# Shaping a minibinder for an Ancylostoma WD repeat protein

We start with a 63-residue minibinder that lays four strands against a largely hydrophobic surface of its target, a WD domain, G-beta repeat protein from Ancylostoma.

The target, possibly one domain of that protein: MYCEFIDDKLLASSSNGFNGYGCEISIWDIRTRKLLRELRGHEGSVPCVAGLTQQVTLKKLLMSVSMDRSIRIWNIEDGGTLLLQRFSAIPE

The starting binder: MKLSKDFKFLERFNVEILGRPYILEMWVNKKKKFEVIVLRLISKKTGKYFEFLFKMPKRKKSH

A model of the two together, with the target as the first chain:
Amino acid sequence: MYCEFIDDKLLASSSNGFNGYGCEISIWDIRTRKLLRELRGHEGSVPCVAGLTQQVTLKKLLMSVSMDRSIRIWNIEDGGTLLLQRFSAIPE
Amino acid sequence: MKLSKDFKFLERFNVEILGRPYILEMWVNKKKKFEVIVLRLISKKTGKYFEFLFKMPKRKKSH
Repeated sequence: MYCEFIDDKLLASSSNGFNGYGCEISIWDIRTRKLLRELRGHEGSVPCVAGLTQQVTLKKLLMSVSMDRSIRIWNIEDGGTLLLQRFSAIPE
Repeated sequence: MKLSKDFKFLERFNVEILGRPYILEMWVNKKKKFEVIVLRLISKKTGKYFEFLFKMPKRKKSH
């Protein structure tokens, strides 16, 4: 399981999914401790995410890399995917 | 910033985020038990770039 603070209000979490299960990214309200939304679309585990909030033009965005060999950039506020980019298998 | 020589360039993509053009570069450093992925997001308008580091476990063999 991985957690990252996006800002002082939001926490993102992801888990090591099994066979496509647990591949969503959860967004939590830190103050209320409630689940706000789930970012769904990845088809493999998401061991790592990064908030883009340090960049003025990318403030409300989250980037994720998945074992499904895709990169997604998400709008944290509505849960929508702004970018879906697949990449090649990493050579051995 | 210069990545260490252990990072190997994998791919480059032209992407658009919120109406702004970027180049997304992917660099990989393979370790024994994990892979370090650096995503470099380069603004085509300004040339400034941001790097994001992802530590990815190596996948166990599927058999």

Every structure and binding outcome we discuss is computed, not measured.

The binder's first strand runs along target Leu83 to Pro91, its middle strands cover target Ile71 and Ile90, and its fourth rests around target Ala50 and Met63. Each round alters the baseline, our best design so far. Substituted residues always belong to the binder, and the partners they touch belong to the target.

## Round 1

We try tyrosine in place of Phe13, phenylalanine in place of Leu18, leucine in place of Lys30 and glycine in place of Phe54. The first three originals touch target Phe87, Leu82 and Pro91 respectively, while Phe54 covers Cys48 to Ala50, Met63 and Val65.

What this variant does to predicted binding is reduce it sharply. No reliable pose emerges. Glycine removes a broad packing surface and tends to destabilize strands, making it a suspect, though nothing isolates it.

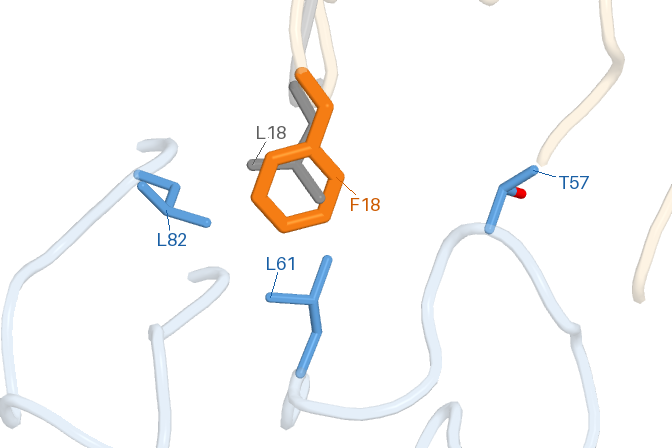
Phenylalanine (orange) in place of Leu18 (gray), laid onto the earlier pose, with target Thr57, Leu61 and Leu82 in blue. Here and below, any dashes link polar atoms that lie close in one sampled model; a bond that most other predictions lack is treated as absent in the text.

## Round 2

Now take glutamine in place of Phe50, which lies against target Gln55, and proline in place of Arg59, a loop residue hydrogen-bonded to the backbone of Met67.

Honestly, this mutant looks like an improvement in the predictions, and it becomes the baseline. Gln50 only grazes target Leu52, Thr53 and Gln55, and Pro59 has no lasting partner, so the contacts do not explain the gain.

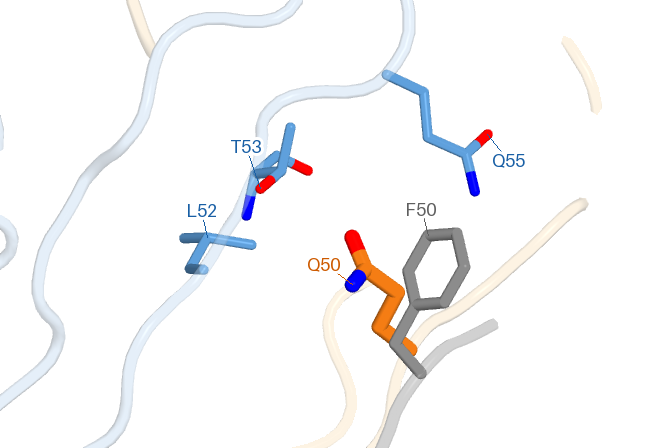
Glutamine in place of Phe50, beside target Leu52, Thr53 and Gln55.

## Round 3

We put glutamine in place of Leu24, proline in place of Lys30 and leucine in place of Phe54. The originals meet target Ile71, the Pro91 backbone and the patch around Ala50, respectively.

Carrying these, the binder is predicted to be severely impaired relative to the baseline. Gln24 leaves Ile71, Pro30 loses the hydrogen bond, and Leu54 reaches only Cys48 and Val65. Thinner packing and a proline within a strand could both contribute.

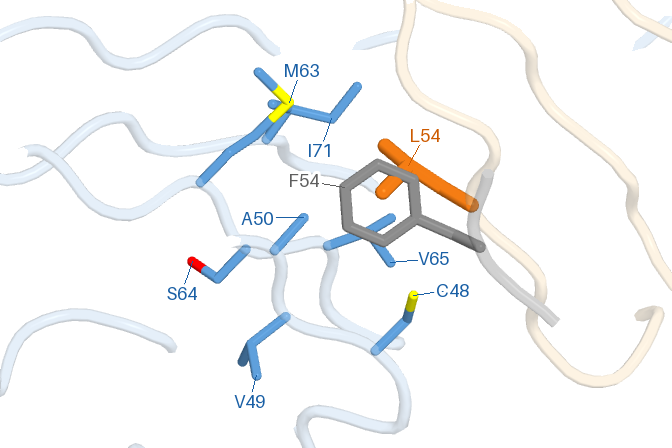
Leucine in place of Phe54, with target Cys48 to Ala50 and Met63 to Val65.

## Round 4

Here we have tyrosine in place of both Phe52 and Phe54, neighboring rings that share target Ala50 and Met63.

Computed for this pair: weaker binding than the baseline. Tyr52 keeps its partners, while Tyr54 hydrogen-bonds to the Met63 backbone but stops packing against Ala50 and Met63. Hydroxyl groups may cost more to bury here than that bond repays.

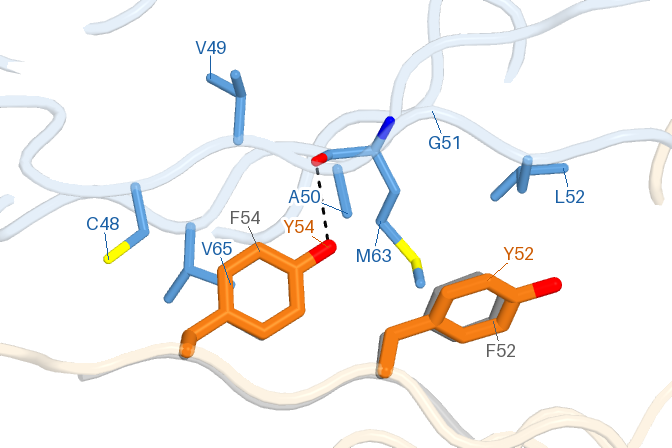
Tyrosines in place of Phe52 and Phe54, with target Cys48 to Leu52, Met63 and Val65.

## Round 5

Consider phenylalanine in place of Leu18, tyrosine in place of Leu39 and aspartate in place of Gln50. In the baseline, Leu18 touches target Gln54, Lys59 and Leu82, Leu39 touches Met63 and Ile71, and Gln50 skims Thr53.

The binder bearing these is expected to engage the target far less tightly than the baseline does. Its placement is uncertain, so crowding by the larger Tyr39 is only a guess.

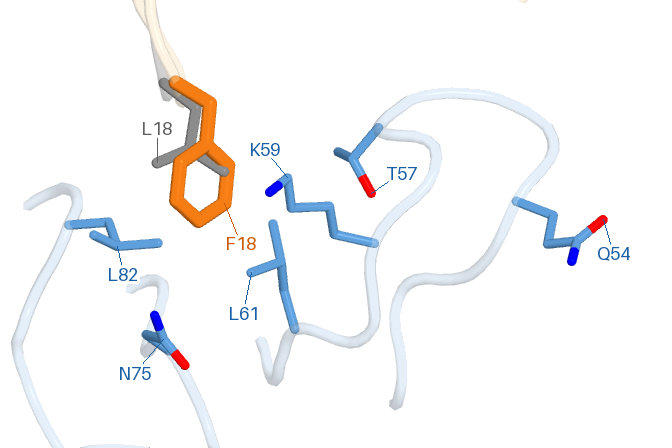
Phenylalanine in place of Leu18, near target Gln54, Lys59 and Leu82.

## Round 6

We try phenylalanine in place of Leu10, glutamate in place of Met26 and arginine in place of both Leu18 and Leu41. Leu10 brushes target Pro91, Met26 rests on Phe87, Leu18 meets Leu82, and Leu41 has no regular partner.

What this variant does to modelled binding is reduce it greatly. The binder shifts, with Arg18 hydrogen-bonding to the target's Lys59 backbone and Arg41 to Thr57, while bonds to Gln54 and Pro91 disappear. Three new charges probably suit this greasy face poorly.

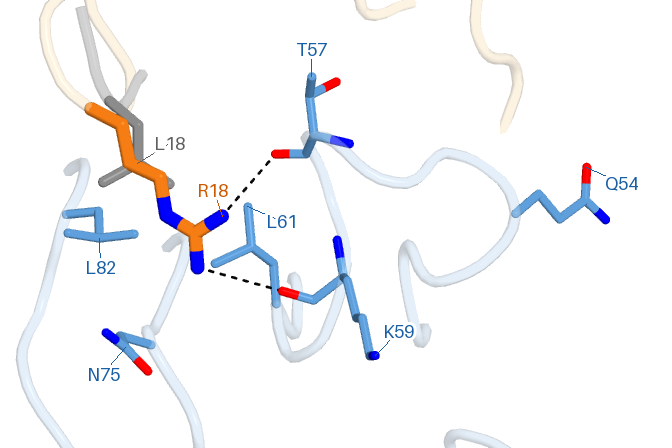
Arginine in place of Leu18, near target Thr57, Lys59 and Leu61.

## Round 7

Next come asparagine in place of Leu18, phenylalanine in place of Leu41, tyrosine in place of Phe54 and arginine in place of Lys55. Leu18 and Phe54 hold their patches around target Leu82 and Met63; the other two make little contact.

Honestly, the prediction looks like a step backward. Phe41 finds target Leu52 and Ile73, but Asn18 makes only faint contact and Tyr54 loses Met63 through Val65. Those losses plausibly outweigh the gain.

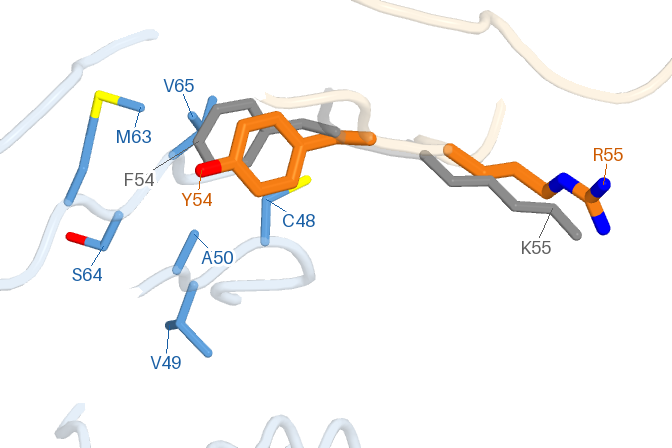
Tyrosine in place of Phe54 and arginine in place of Lys55, near target Cys48, Ala50 and Met63.

## Round 8

We put proline in place of Arg20, glutamine in place of Leu24, tryptophan in place of Phe52 and isoleucine in place of Phe54. Arg20 touches target Val56, Leu24 touches Ile71, and both rings cover Met63.

Carrying these, the binder is heavily impaired in computed binding. The pose moves, Pro20 and Gln24 hardly reach the target, and Ile54 loses Ala50 and Met63, although Trp52 adds Cys48. The fit seems disturbed across several strands.

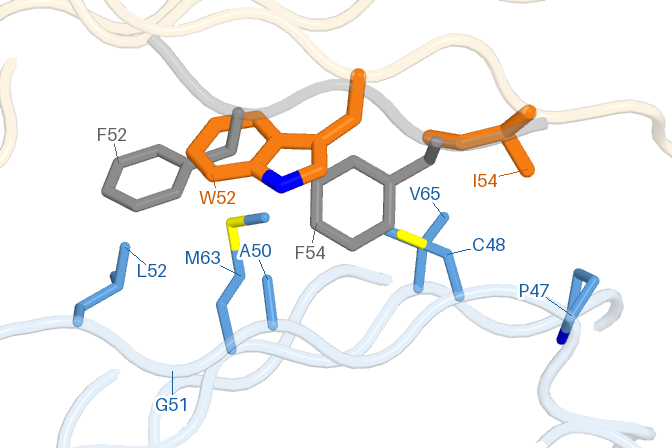
Isoleucine in place of Phe54 and tryptophan in place of Phe52, near target Cys48, Ala50 and Met63.

## Round 9

Now take histidine in place of Phe52, which covers target Ala50, Leu52 and Met63, and arginine in place of Met56, which covers Pro47, Val65 and Ser66.

Computed for these substitutions: weaker binding. His52 keeps the same partners, while Arg56 trades Val65 and Ser66 for Met67. Both bring polarity to mostly nonpolar surroundings, a likely cost even where contacts survive.

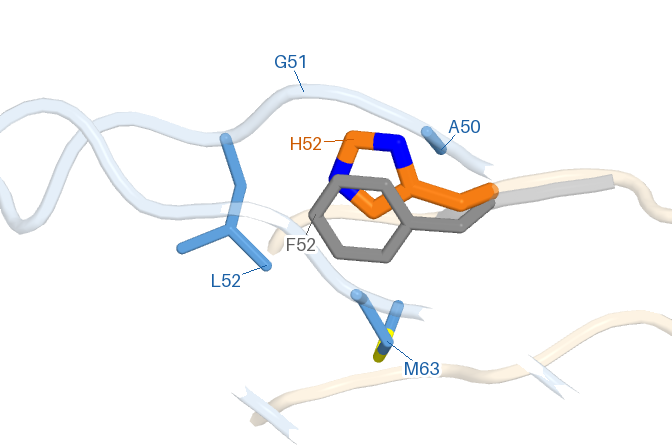
Histidine in place of Phe52, with target Ala50, Gly51, Leu52 and Met63.

## Round 10

We try asparagine in place of Tyr22, tyrosine in place of Met26 and valine in place of Phe54. Tyr22 hydrogen-bonds to target Gln54, Met26 touches Phe87, and Phe54 bridges two target strands.

This binder is predicted to engage the target less tightly than the baseline does. In a shifted pose, Asn22 bonds to Gln55 instead, Tyr26 keeps Phe87, and Val54 reaches only Pro47, Cys48 and Val65. Valine may be too small to stand in for the ring.

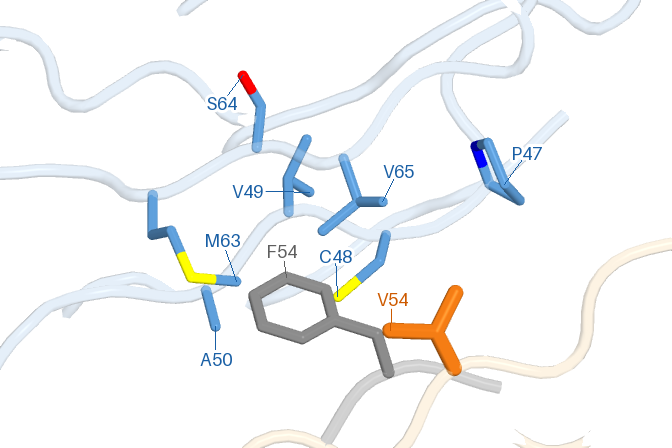
Valine in place of Phe54, near target Pro47, Cys48, Met63 and Val65.

## Round 11

Consider asparagine in place of Ser4, valine in place of Ile17 and arginine in place of Lys55. Only Ile17 makes substantial contact, touching target Ile73 and bonding through its own backbone to Gln54.

What this variant does to predicted binding is improve it, so all three substitutions join the baseline. Val17 keeps both interactions and adds Leu82, while Asn4 and Arg55 remain peripheral. A snugger valine is plausible, but it is never tested alone.

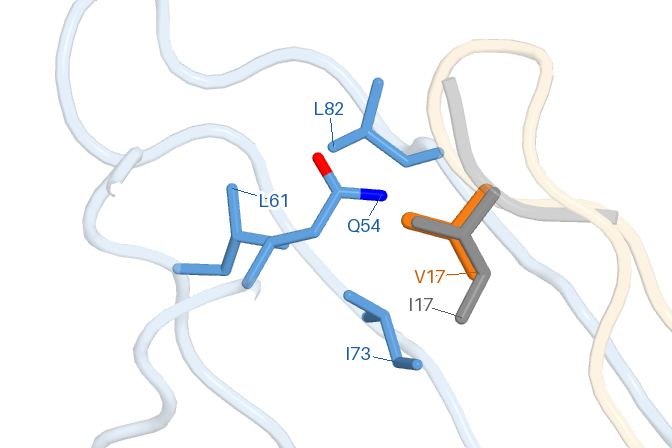
Valine in place of Ile17, with target Gln54, Leu61, Ile73 and Leu82.

## Round 12

Here we have valine in place of Arg20, which touches target Val56, and leucine in place of Met56, which touches Pro47, Val65 and Ser66.

Honestly, the modelled mutant looks like a wash, and the baseline stays. Val20 keeps its partner, and Leu56 exchanges Ser66 for Met67. Similar nonpolar packing apparently does much the same job.

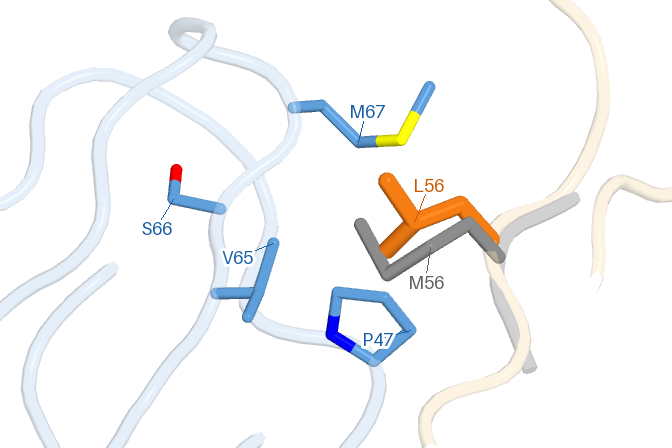
Leucine in place of Met56, with target Pro47, Val65, Ser66 and Met67.

## Round 13

We put leucine in place of Val15, methionine in place of Leu18 and tryptophan in place of Val28. The originals rest on target Leu83, Leu82 and Ile90 respectively.

Carrying these, the binder is expected to bind far more weakly than the baseline. Leu15 adds Gln85, Met18 loses Gln54, and Trp28 sits on Pro91 and Glu92 rather than Ile90. Binder Lys30 and Glu35 also lose contacts, suggesting that tryptophan crowds this corner.

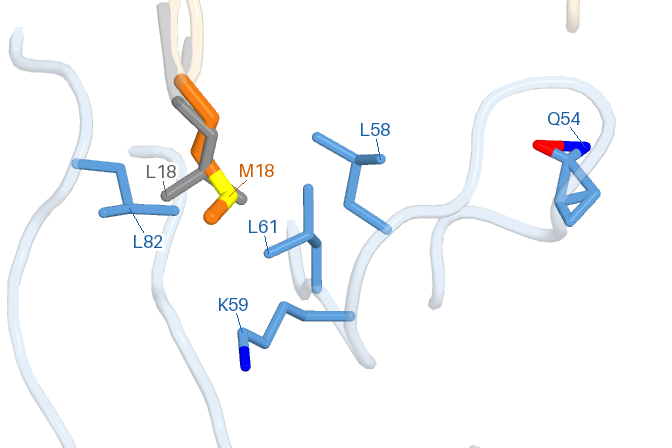
Methionine in place of Leu18, near target Gln54, Lys59 and Leu82.

## Round 14

Next come threonine in place of both Leu10 and Val15, lysine in place of Phe13 and tryptophan in place of Phe52. The first-strand originals line target Leu83, Gln85, Phe87 and Pro91, and Phe52 covers Ala50.

Computed for this set: much weaker binding. Thr10 moves to Ile90 and Thr15 keeps Leu83, but Lys13 loses Phe87 and Trp52 loses Ala50. A more polar first strand and an oversized ring may share the blame.

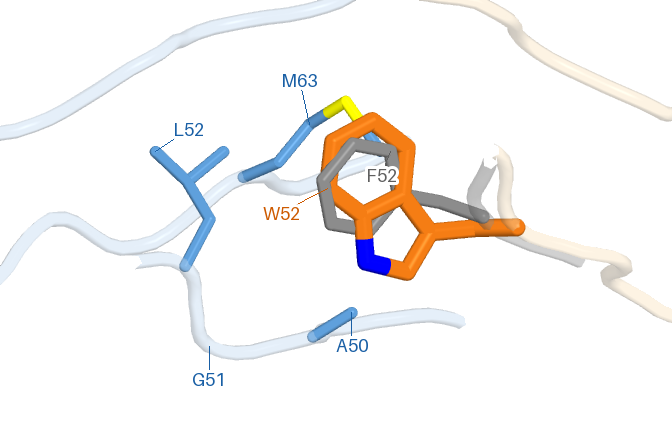
Tryptophan in place of Phe52, with target Ala50, Gly51, Leu52 and Met63.

## Round 15

We try valine in place of Arg20, tyrosine in place of Glu35, valine in place of Tyr49 and leucine in place of Met56. Arg20 meets target Val56, Glu35 meets Ile90, Met56 meets Pro47 and Val65, and Tyr49 has no stable partner.

The binder bearing these is predicted to engage the target more tightly, and becomes the baseline. Val20 adds Gln54, Tyr35 keeps Ile90, Leu56 reaches Met67, and binder Gln50 gains a bond to the target's Thr53 backbone. Since Val20 and Leu56 together are neutral in round 12, Tyr35 or Val49 probably matters. A ring may suit Ile90 better than a carboxylate does, while Val49, still without a partner, may steady its strand.

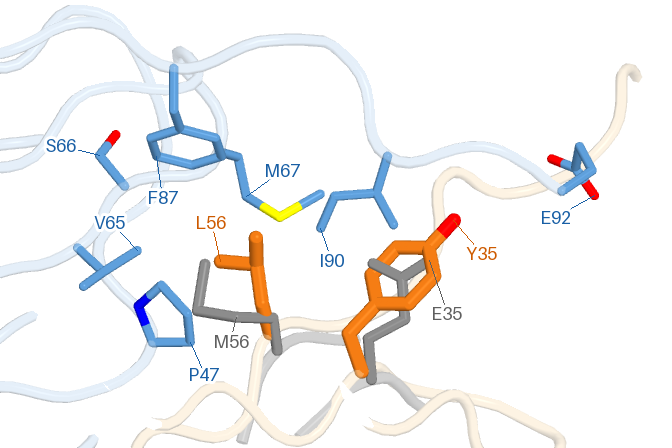
Leucine in place of Met56 and tyrosine in place of Glu35, near target Pro47, Val65, Met67 and Ile90.

## Round 16

Now take aspartate in place of Glu16, phenylalanine in place of Tyr35, methionine in place of Leu39 and leucine in place of Phe54. Glu16 grazes target Leu82, Tyr35 touches Ile90, and the other two share Met63.

What this variant does to computed binding is reduce it. The first three positions keep their partners, but Leu54 retains only Cys48 and Val65, making the missing ring the likeliest cause.

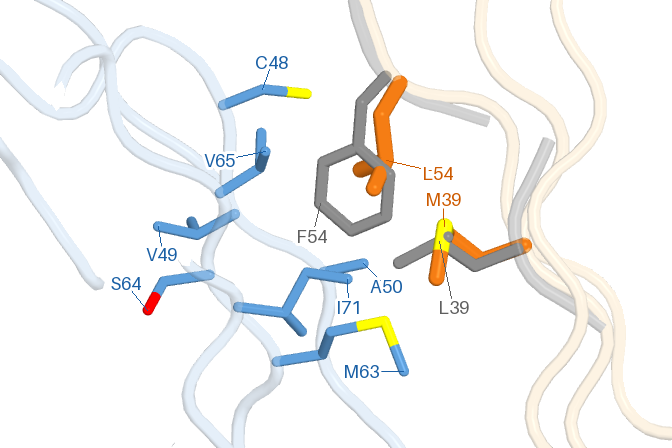
Leucine in place of Phe54 and methionine in place of Leu39, near target Cys48, Met63, Val65 and Ile71.

## Round 17

Consider aspartate in place of Glu16, which brushes target Leu82, and isoleucine in place of Phe54, which spans Cys48 to Ala50 and Met63 to Val65.

Honestly, this mutant looks like a step backward in the predictions. Asp16 still brushes Leu82, while Ile54 holds only Cys48 and Val65, and binder Leu56 slips off Val65. Hydrophobicity alone seems insufficient without the ring's reach.

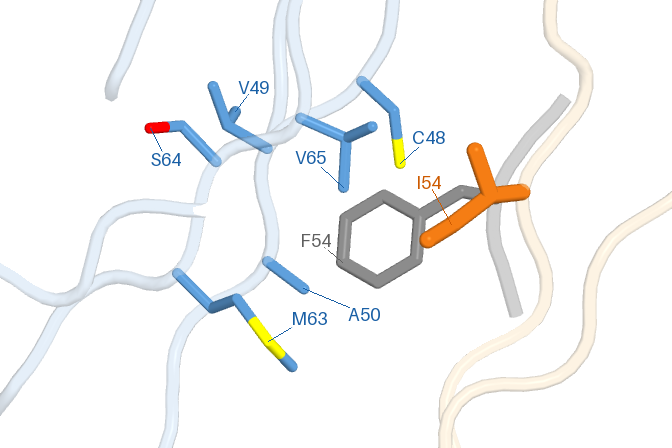
Isoleucine in place of Phe54, with target Cys48 to Ala50 and Met63 to Val65.

## What this target wants

The best design comes from round 15 and is predicted to bind far better than the start. It carries Asn4, Val17, Val20, Tyr35, Val49, Gln50, Arg55, Leu56 and Pro59.

Its sequence: MKLNKDFKFLERFNVEVLGVPYILEMWVNKKKKFYVIVLRLISKKTGKVQEFLFRLPKPKKSH

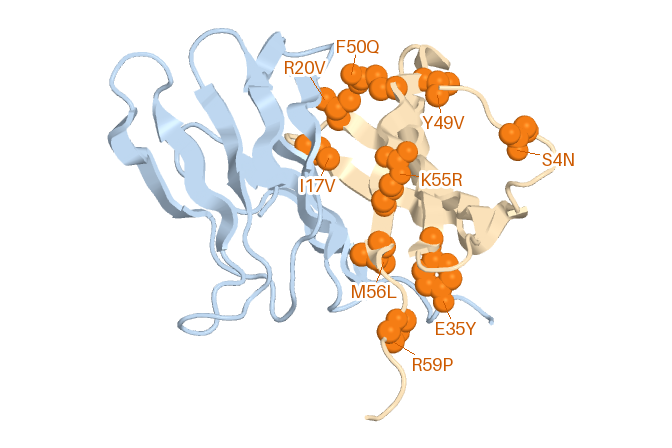
The final complex, with the target pale blue, the binder pale orange and side chains that differ from the start as orange spheres.

The predictions favor phenylalanines at binder positions 52 and 54, over target Ala50 and Met63. Every variant replacing either fares worse, though always alongside other substitutions. Around them, the favored binder is nonpolar: Phe13 and Met26 on target Phe87, Val15 on Leu83, Val17 and Leu18 on Leu82, Leu24 and Leu39 on Ile71, Val28 and the Tyr35 ring on Ile90, and leucine or methionine at position 56 on Pro47.

Polar side chains appear useful at the edges, where binder Glu11, Tyr22, Lys30 and Gln50 hydrogen-bond to target Ser88, Gln54, Pro91 and Thr53 respectively. The predictions lean against new charges on the hydrophobic face, glycine or proline within strands, and tryptophan at positions 28 and 52. Above all, they favor preserving broad nonpolar packing over trading it for an extra hydrogen bond.